# Fitting a nanobody to a MarR family regulator

How does a binder grip a surface where acidic and basic side chains lie among exposed aromatic rings and backbone groups? Charges need partners or water, while rings favor cover. This largely helical site belongs to a MarR family DNA-binding transcriptional regulator from Bacteroidota. All structures and outcomes here come from computation, and none from measurement.

Target sequence: MTKLSYSNVGTLLDRTTRLLKAHFQRAFKEAEIDLTPEQWVLLDHLQASGASSQTDLANGTFKDAPTVSRIIDKLAKKGFAARTRFPNDRRRYQVALTKKGEETHAVLYPRVQALREQTWEGLTEDDYAEFTRLLEGIRDNFPE

Starting nanobody (VHH): EVQLVESGGGLVQAGGSLRLSCVASGIRKLVGRHAWYRQPPGNERDWVATIESKRTSYADSVKGRFTVSRDNAKNTLYLQMNSLEPEDTATYYCWDLLMGIWGQGTLVTVSS

Numbering is sequential along each chain, with no antibody scheme applied. Each round changes the parent, the best binder so far.

## CDR2 and its neighboring loops

Problem 1. What does S53P do in the binder's CDR2?

Solution. It underperforms in silico and is dropped. Binder S53 rests against target E136 and hydrogen bonds to target D140. Proline lacks the hydroxyl and constrains the backbone. Either could matter, but the variant cannot be placed reliably on the target.

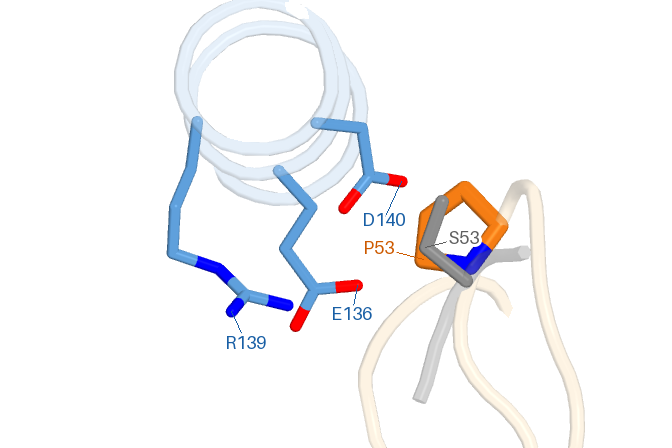
S53P near target E136, R139 and D140, with the old side chain gray, the new one orange and target residues blue. Dashes in these pictures mark polar contacts in a single prediction; a bond that most other predictions lack is treated as absent in the text.

Problem 2. How do T56R in CDR2 and L97I in CDR3 fare together?

Solution. The pair is expected to enhance affinity and joins the parent. Binder position 56 only grazes target F62, before and after. Position 97 gives up a faint contact with target H45, and binder L98 loses its packing against target Y128. These contacts do not explain the gain, and neither change can be credited alone.

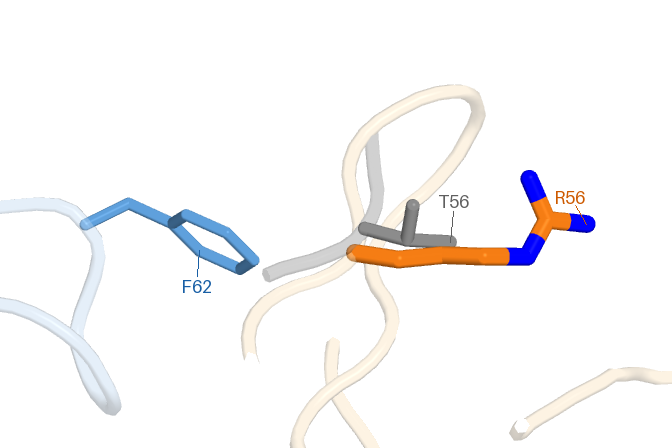
T56R beside target F62.

Problem 3. What follows from V31F in CDR1?

Solution. The change is predicted to be damaging, so valine stays. Binder V31 lies against target Y128, A129 and T132. Phenylalanine keeps Y128 and A129 but loses T132, and binder R33 loses its hydrogen bond to the target T61 backbone. The larger ring may shift the loop.

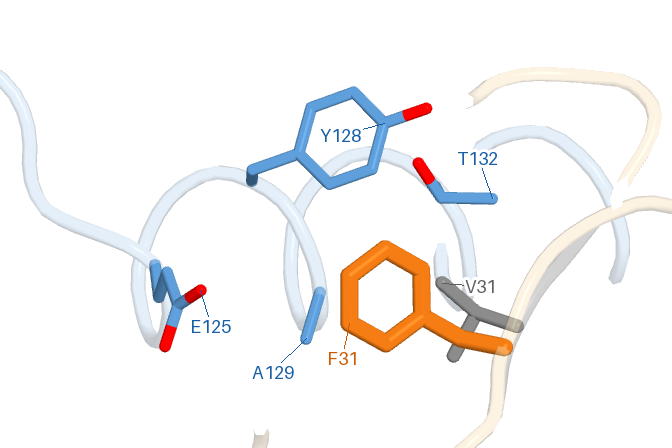
V31F with target E125, Y128, A129 and T132.

Problem 4. What happens when I27E in CDR1 accompanies S53I in CDR2?

Solution. The pair is expected to reduce affinity greatly, and neither change is kept. In the parent, I27 brushes target E125 and S53 hydrogen bonds to target D140. The variant has no dependable modelled placement. Glutamate might repel target E125, and isoleucine cannot replace serine's hydroxyl, but the effects cannot be separated.

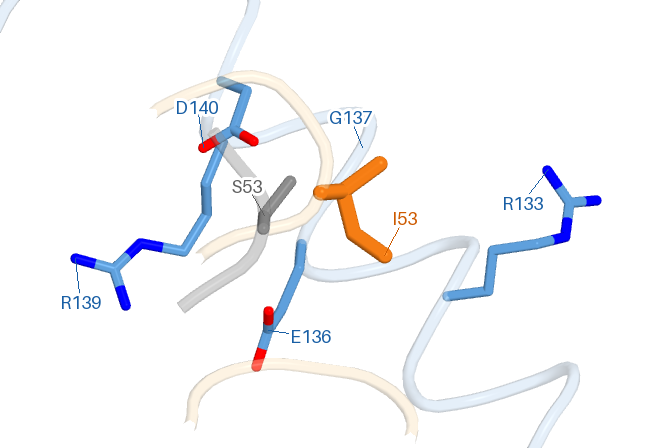
S53I among target R133, E136, G137, R139 and D140.

## CDR3 and CDR2 along the target's C-terminal helix

Problem 5. How does the binder respond to M99R in CDR3?

Solution. It outperforms the parent in silico by a wide margin, and R99 is carried forward. Methionine has no stable partner on the target, whereas arginine forms a salt bridge with target E125 and lies against target Y128. Its charged tip and long stem probably suit this pairing of an acid and a ring, outweighing the lost contact between binder R33 and target F62.

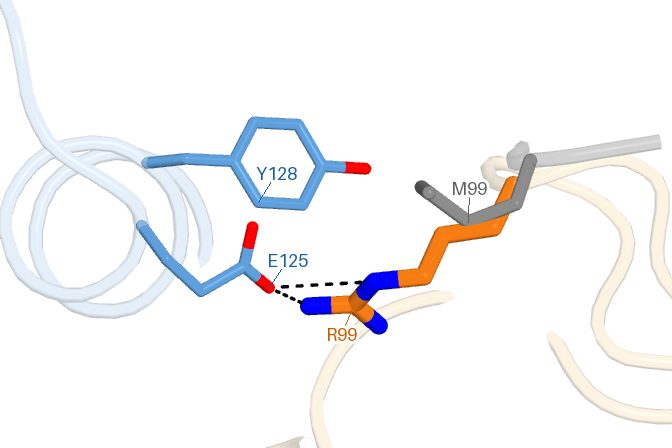
M99R beside target E125 and Y128.

Problem 6. What is the effect of S53K in CDR2?

Solution. Lysine is predicted to be severely damaging and is set aside. Serine's packing against target E136 and hydrogen bond to D140 give way to glancing contacts with target E136, G137 and D140. Binder E52 and R55 also lose packing against target R139, as does binder W95 against target S49. Despite the nearby acids, a close fit seems to matter more here than positive charge.

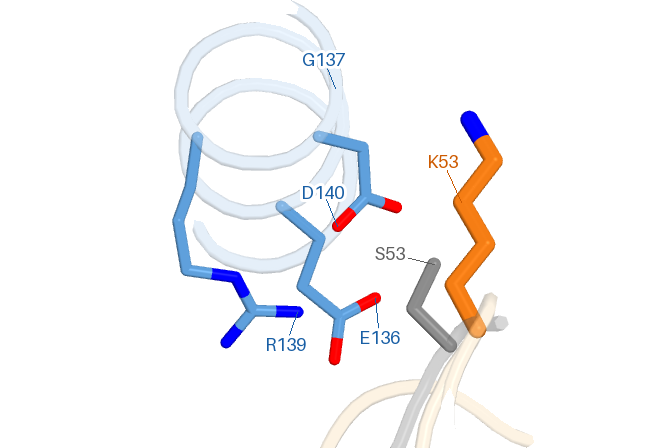
S53K with target E136, G137, R139 and D140.

Problem 7. How does L98D in CDR3 compare with the parent?

Solution. It is predicted to be advantageous and becomes the new parent. Leucine only skims target Y128 and T132, and aspartate skims Y128 alone, while binder R33 loses packing against target T61. A polar group may suit a position with little to bury, but the contacts offer no clear explanation.

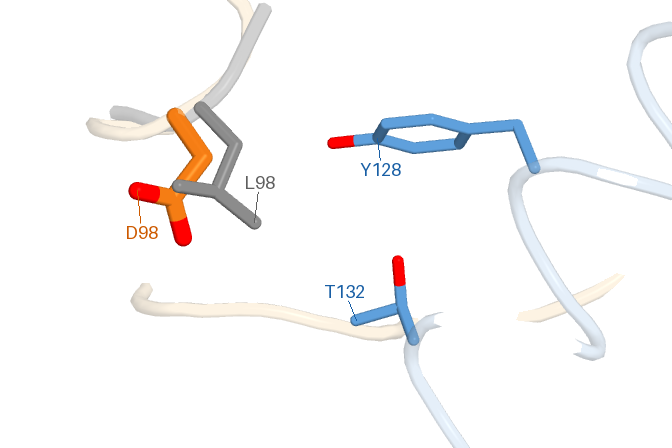
L98D near target Y128 and T132.

## Around target F62 and the helix's charged residues

Problem 8. What does S57N bring to CDR2?

Solution. It is predicted to be tolerated, with no clear gain, so serine remains. Both side chains hydrogen bond to the target N59 backbone. Asparagine adds packing against target N59 and F62, and binder W102 meets target A48. Losing the salt bridge from binder K29 to target E130 may offset these additions.

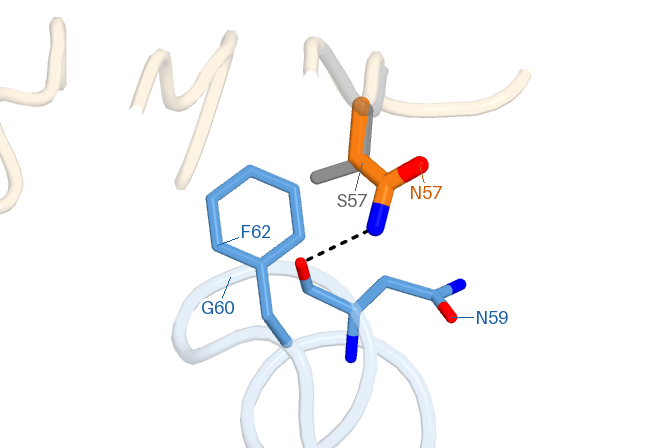
S57N beside target N59, G60 and F62.

Problem 9. What comes of R28K in CDR1?

Solution. The variant ties with the parent in silico and is not adopted. Lysine preserves the salt bridge to target D126 and also packs against that residue, while binder I27 settles against target E125. Either positive side chain appears to serve.

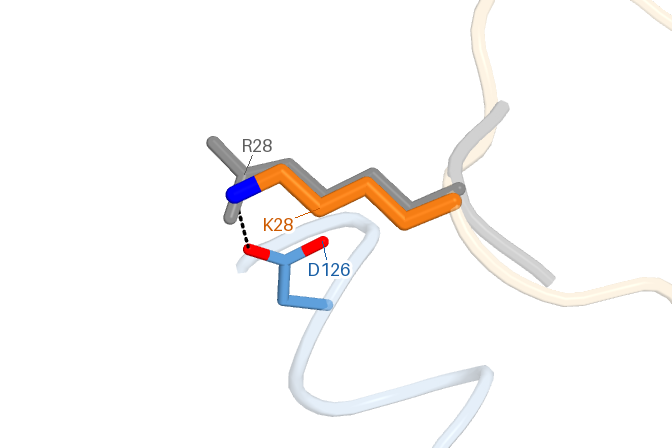
R28K next to target D126.

Problem 10. How does R55F in CDR2 fare?

Solution. It is expected to reduce affinity sharply and is discarded. Binder R55 lies against target F62, R139 and E144, and forms a salt bridge with E144. Phenylalanine removes the like-charge pairing with target R139 and still contacts R139 and E144, but loses F62 and the bridge. The link from binder K29 to target E130 also disappears. These losses apparently outweigh any relief from repulsion.

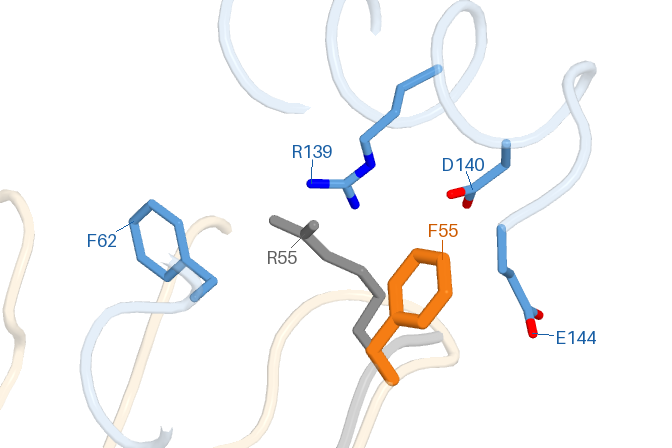
R55F with target F62, R139, D140 and E144.

Problem 11. What about R55V at the same position?

Solution. Valine underperforms heavily in silico, so arginine stays. No trustworthy arrangement of the complex emerges. A short, neutral side chain cannot form the salt bridge to target E144 and probably cannot span target F62 and R139.

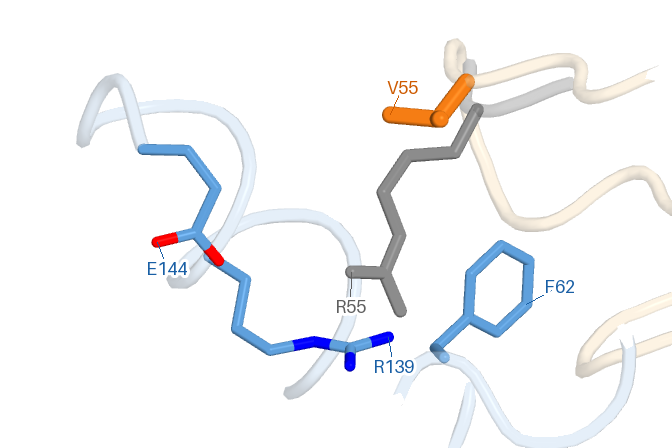
R55V near target F62, R139 and E144.

Problem 12. What does I51V do in CDR2?

Solution. Predicted affinity is about unchanged, and the parent stands. Either residue makes only marginal contact with target F62, which may be why trimming a carbon matters little. Binder K29 loses its salt bridge to target E130 without evident cost.

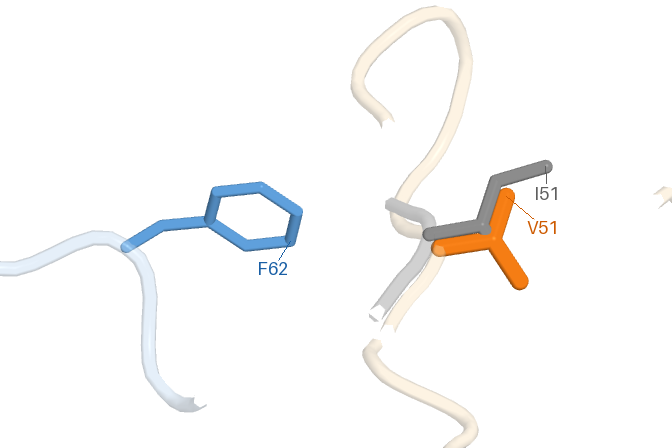
I51V beside target F62.

Problem 13. What results from I27L in CDR1?

Solution. Leucine is predicted to be tolerated but is not carried forward. It turns a light touch on target E125 into packing, and the backbone of binder D98 gains a hydrogen bond to target R116. The added contacts bring no clear computed benefit.

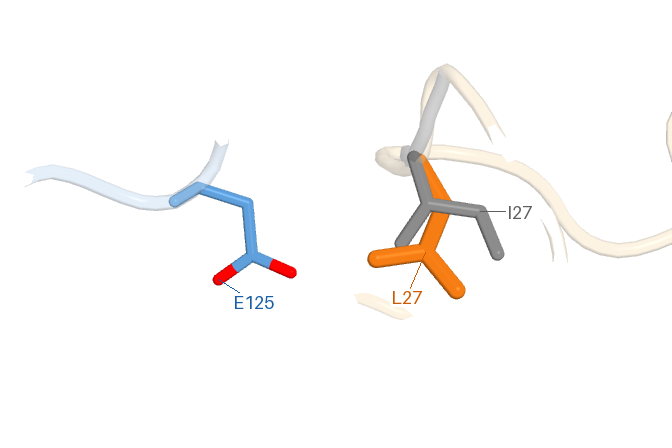
I27L next to target E125.

Problem 14. How does the design respond to G32K in CDR1?

Solution. The change is predicted to be highly damaging, and glycine is retained. Binder G32 hydrogen bonds through its backbone to target E136. The lysine variant cannot be positioned with confidence. This close approach may leave no room for a long side chain, or the loop may need glycine's flexibility.

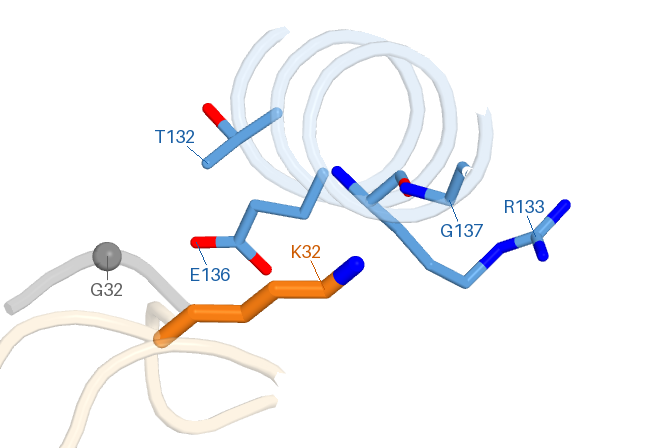
G32K laid onto the parent's pose, with target T132, R133, E136 and G137.

Problem 15. What is the effect of R55Y in CDR2?

Solution. Tyrosine greatly underperforms in silico and is rejected. It preserves packing against target F62, R139 and E144, but not the salt bridge to E144. New contacts from binder I27 to target E125 and from binder K54 to the target D140 backbone do not compensate. Phenylalanine, valine and tyrosine all lack arginine's charge, which suggests that the bridge is important.

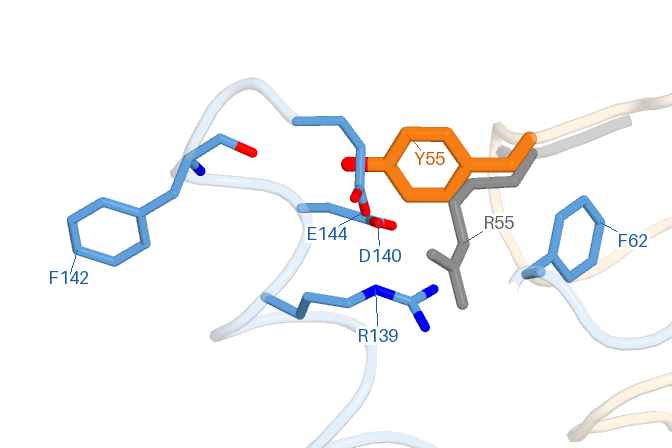
R55Y among target F62, R139, D140, F142 and E144.

## The patch at target H45, A48 and S49

Problem 16. What follows from W95Y in CDR3?

Solution. The change is expected to reduce affinity, so tryptophan stays. Binder W95 covers target H45, A48 and S49, whereas tyrosine scarcely reaches A48. Binder Y37 gains a hydrogen bond to target H45, but this apparently cannot replace the broader ring's packing.

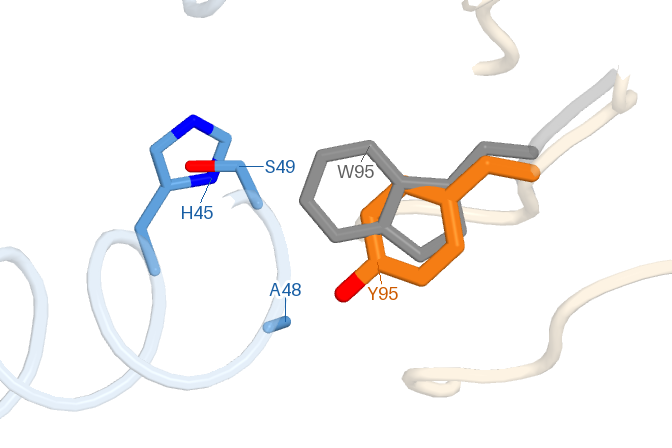
W95Y with target H45, A48 and S49.

## What this target wants from a binder

The best design carries T56R, L97I, L98D and M99R. It far outperforms the start in silico, and its interface is modelled with confidence.

Final sequence: EVQLVESGGGLVQAGGSLRLSCVASGIRKLVGRHAWYRQPPGNERDWVATIESKRRSYADSVKGRFTVSRDNAKNTLYLQMNSLEPEDTATYYCWDIDRGIWGQGTLVTVSS

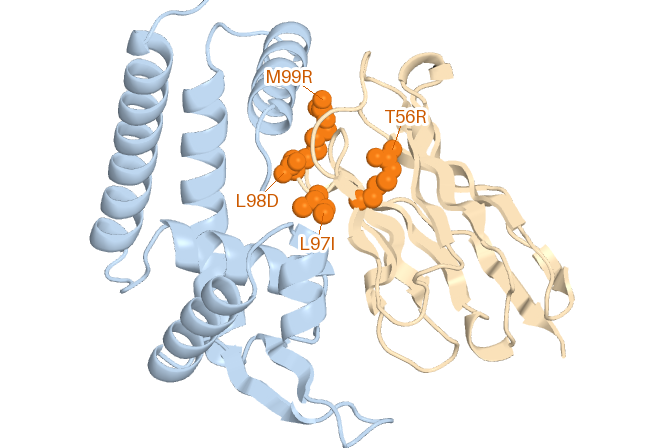
The final complex, with the target pale blue, the binder pale orange and side chains that differ from the start as orange spheres.

The predictions favor positive side chains that reach particular target acids: arginine at binder 99 for target E125 and nearby Y128, arginine at binder 55 for target E144, and arginine or lysine at binder 28 for target D126. Beside target E136 and D140, they favor small binder residues that hydrogen bond at close range, namely G32 and S53.

For packing, the predictions prefer compact valine at binder 31 and broad tryptophan at binder 95. Binder R33, W47, T50 and S57 hold the target stretch from N59 to F62, and binder E52 pairs with target R139. Of these, only position 57 is varied, and it also accepts asparagine. Binder D98 and the R56 and I97 pair are favored for less certain reasons.

The changes to avoid, by these predictions, are neutral replacements for binder R55, a larger side chain at 31, a smaller ring at 95, proline at 53, and long side chains at 32 or 53, even when their charge complements the target.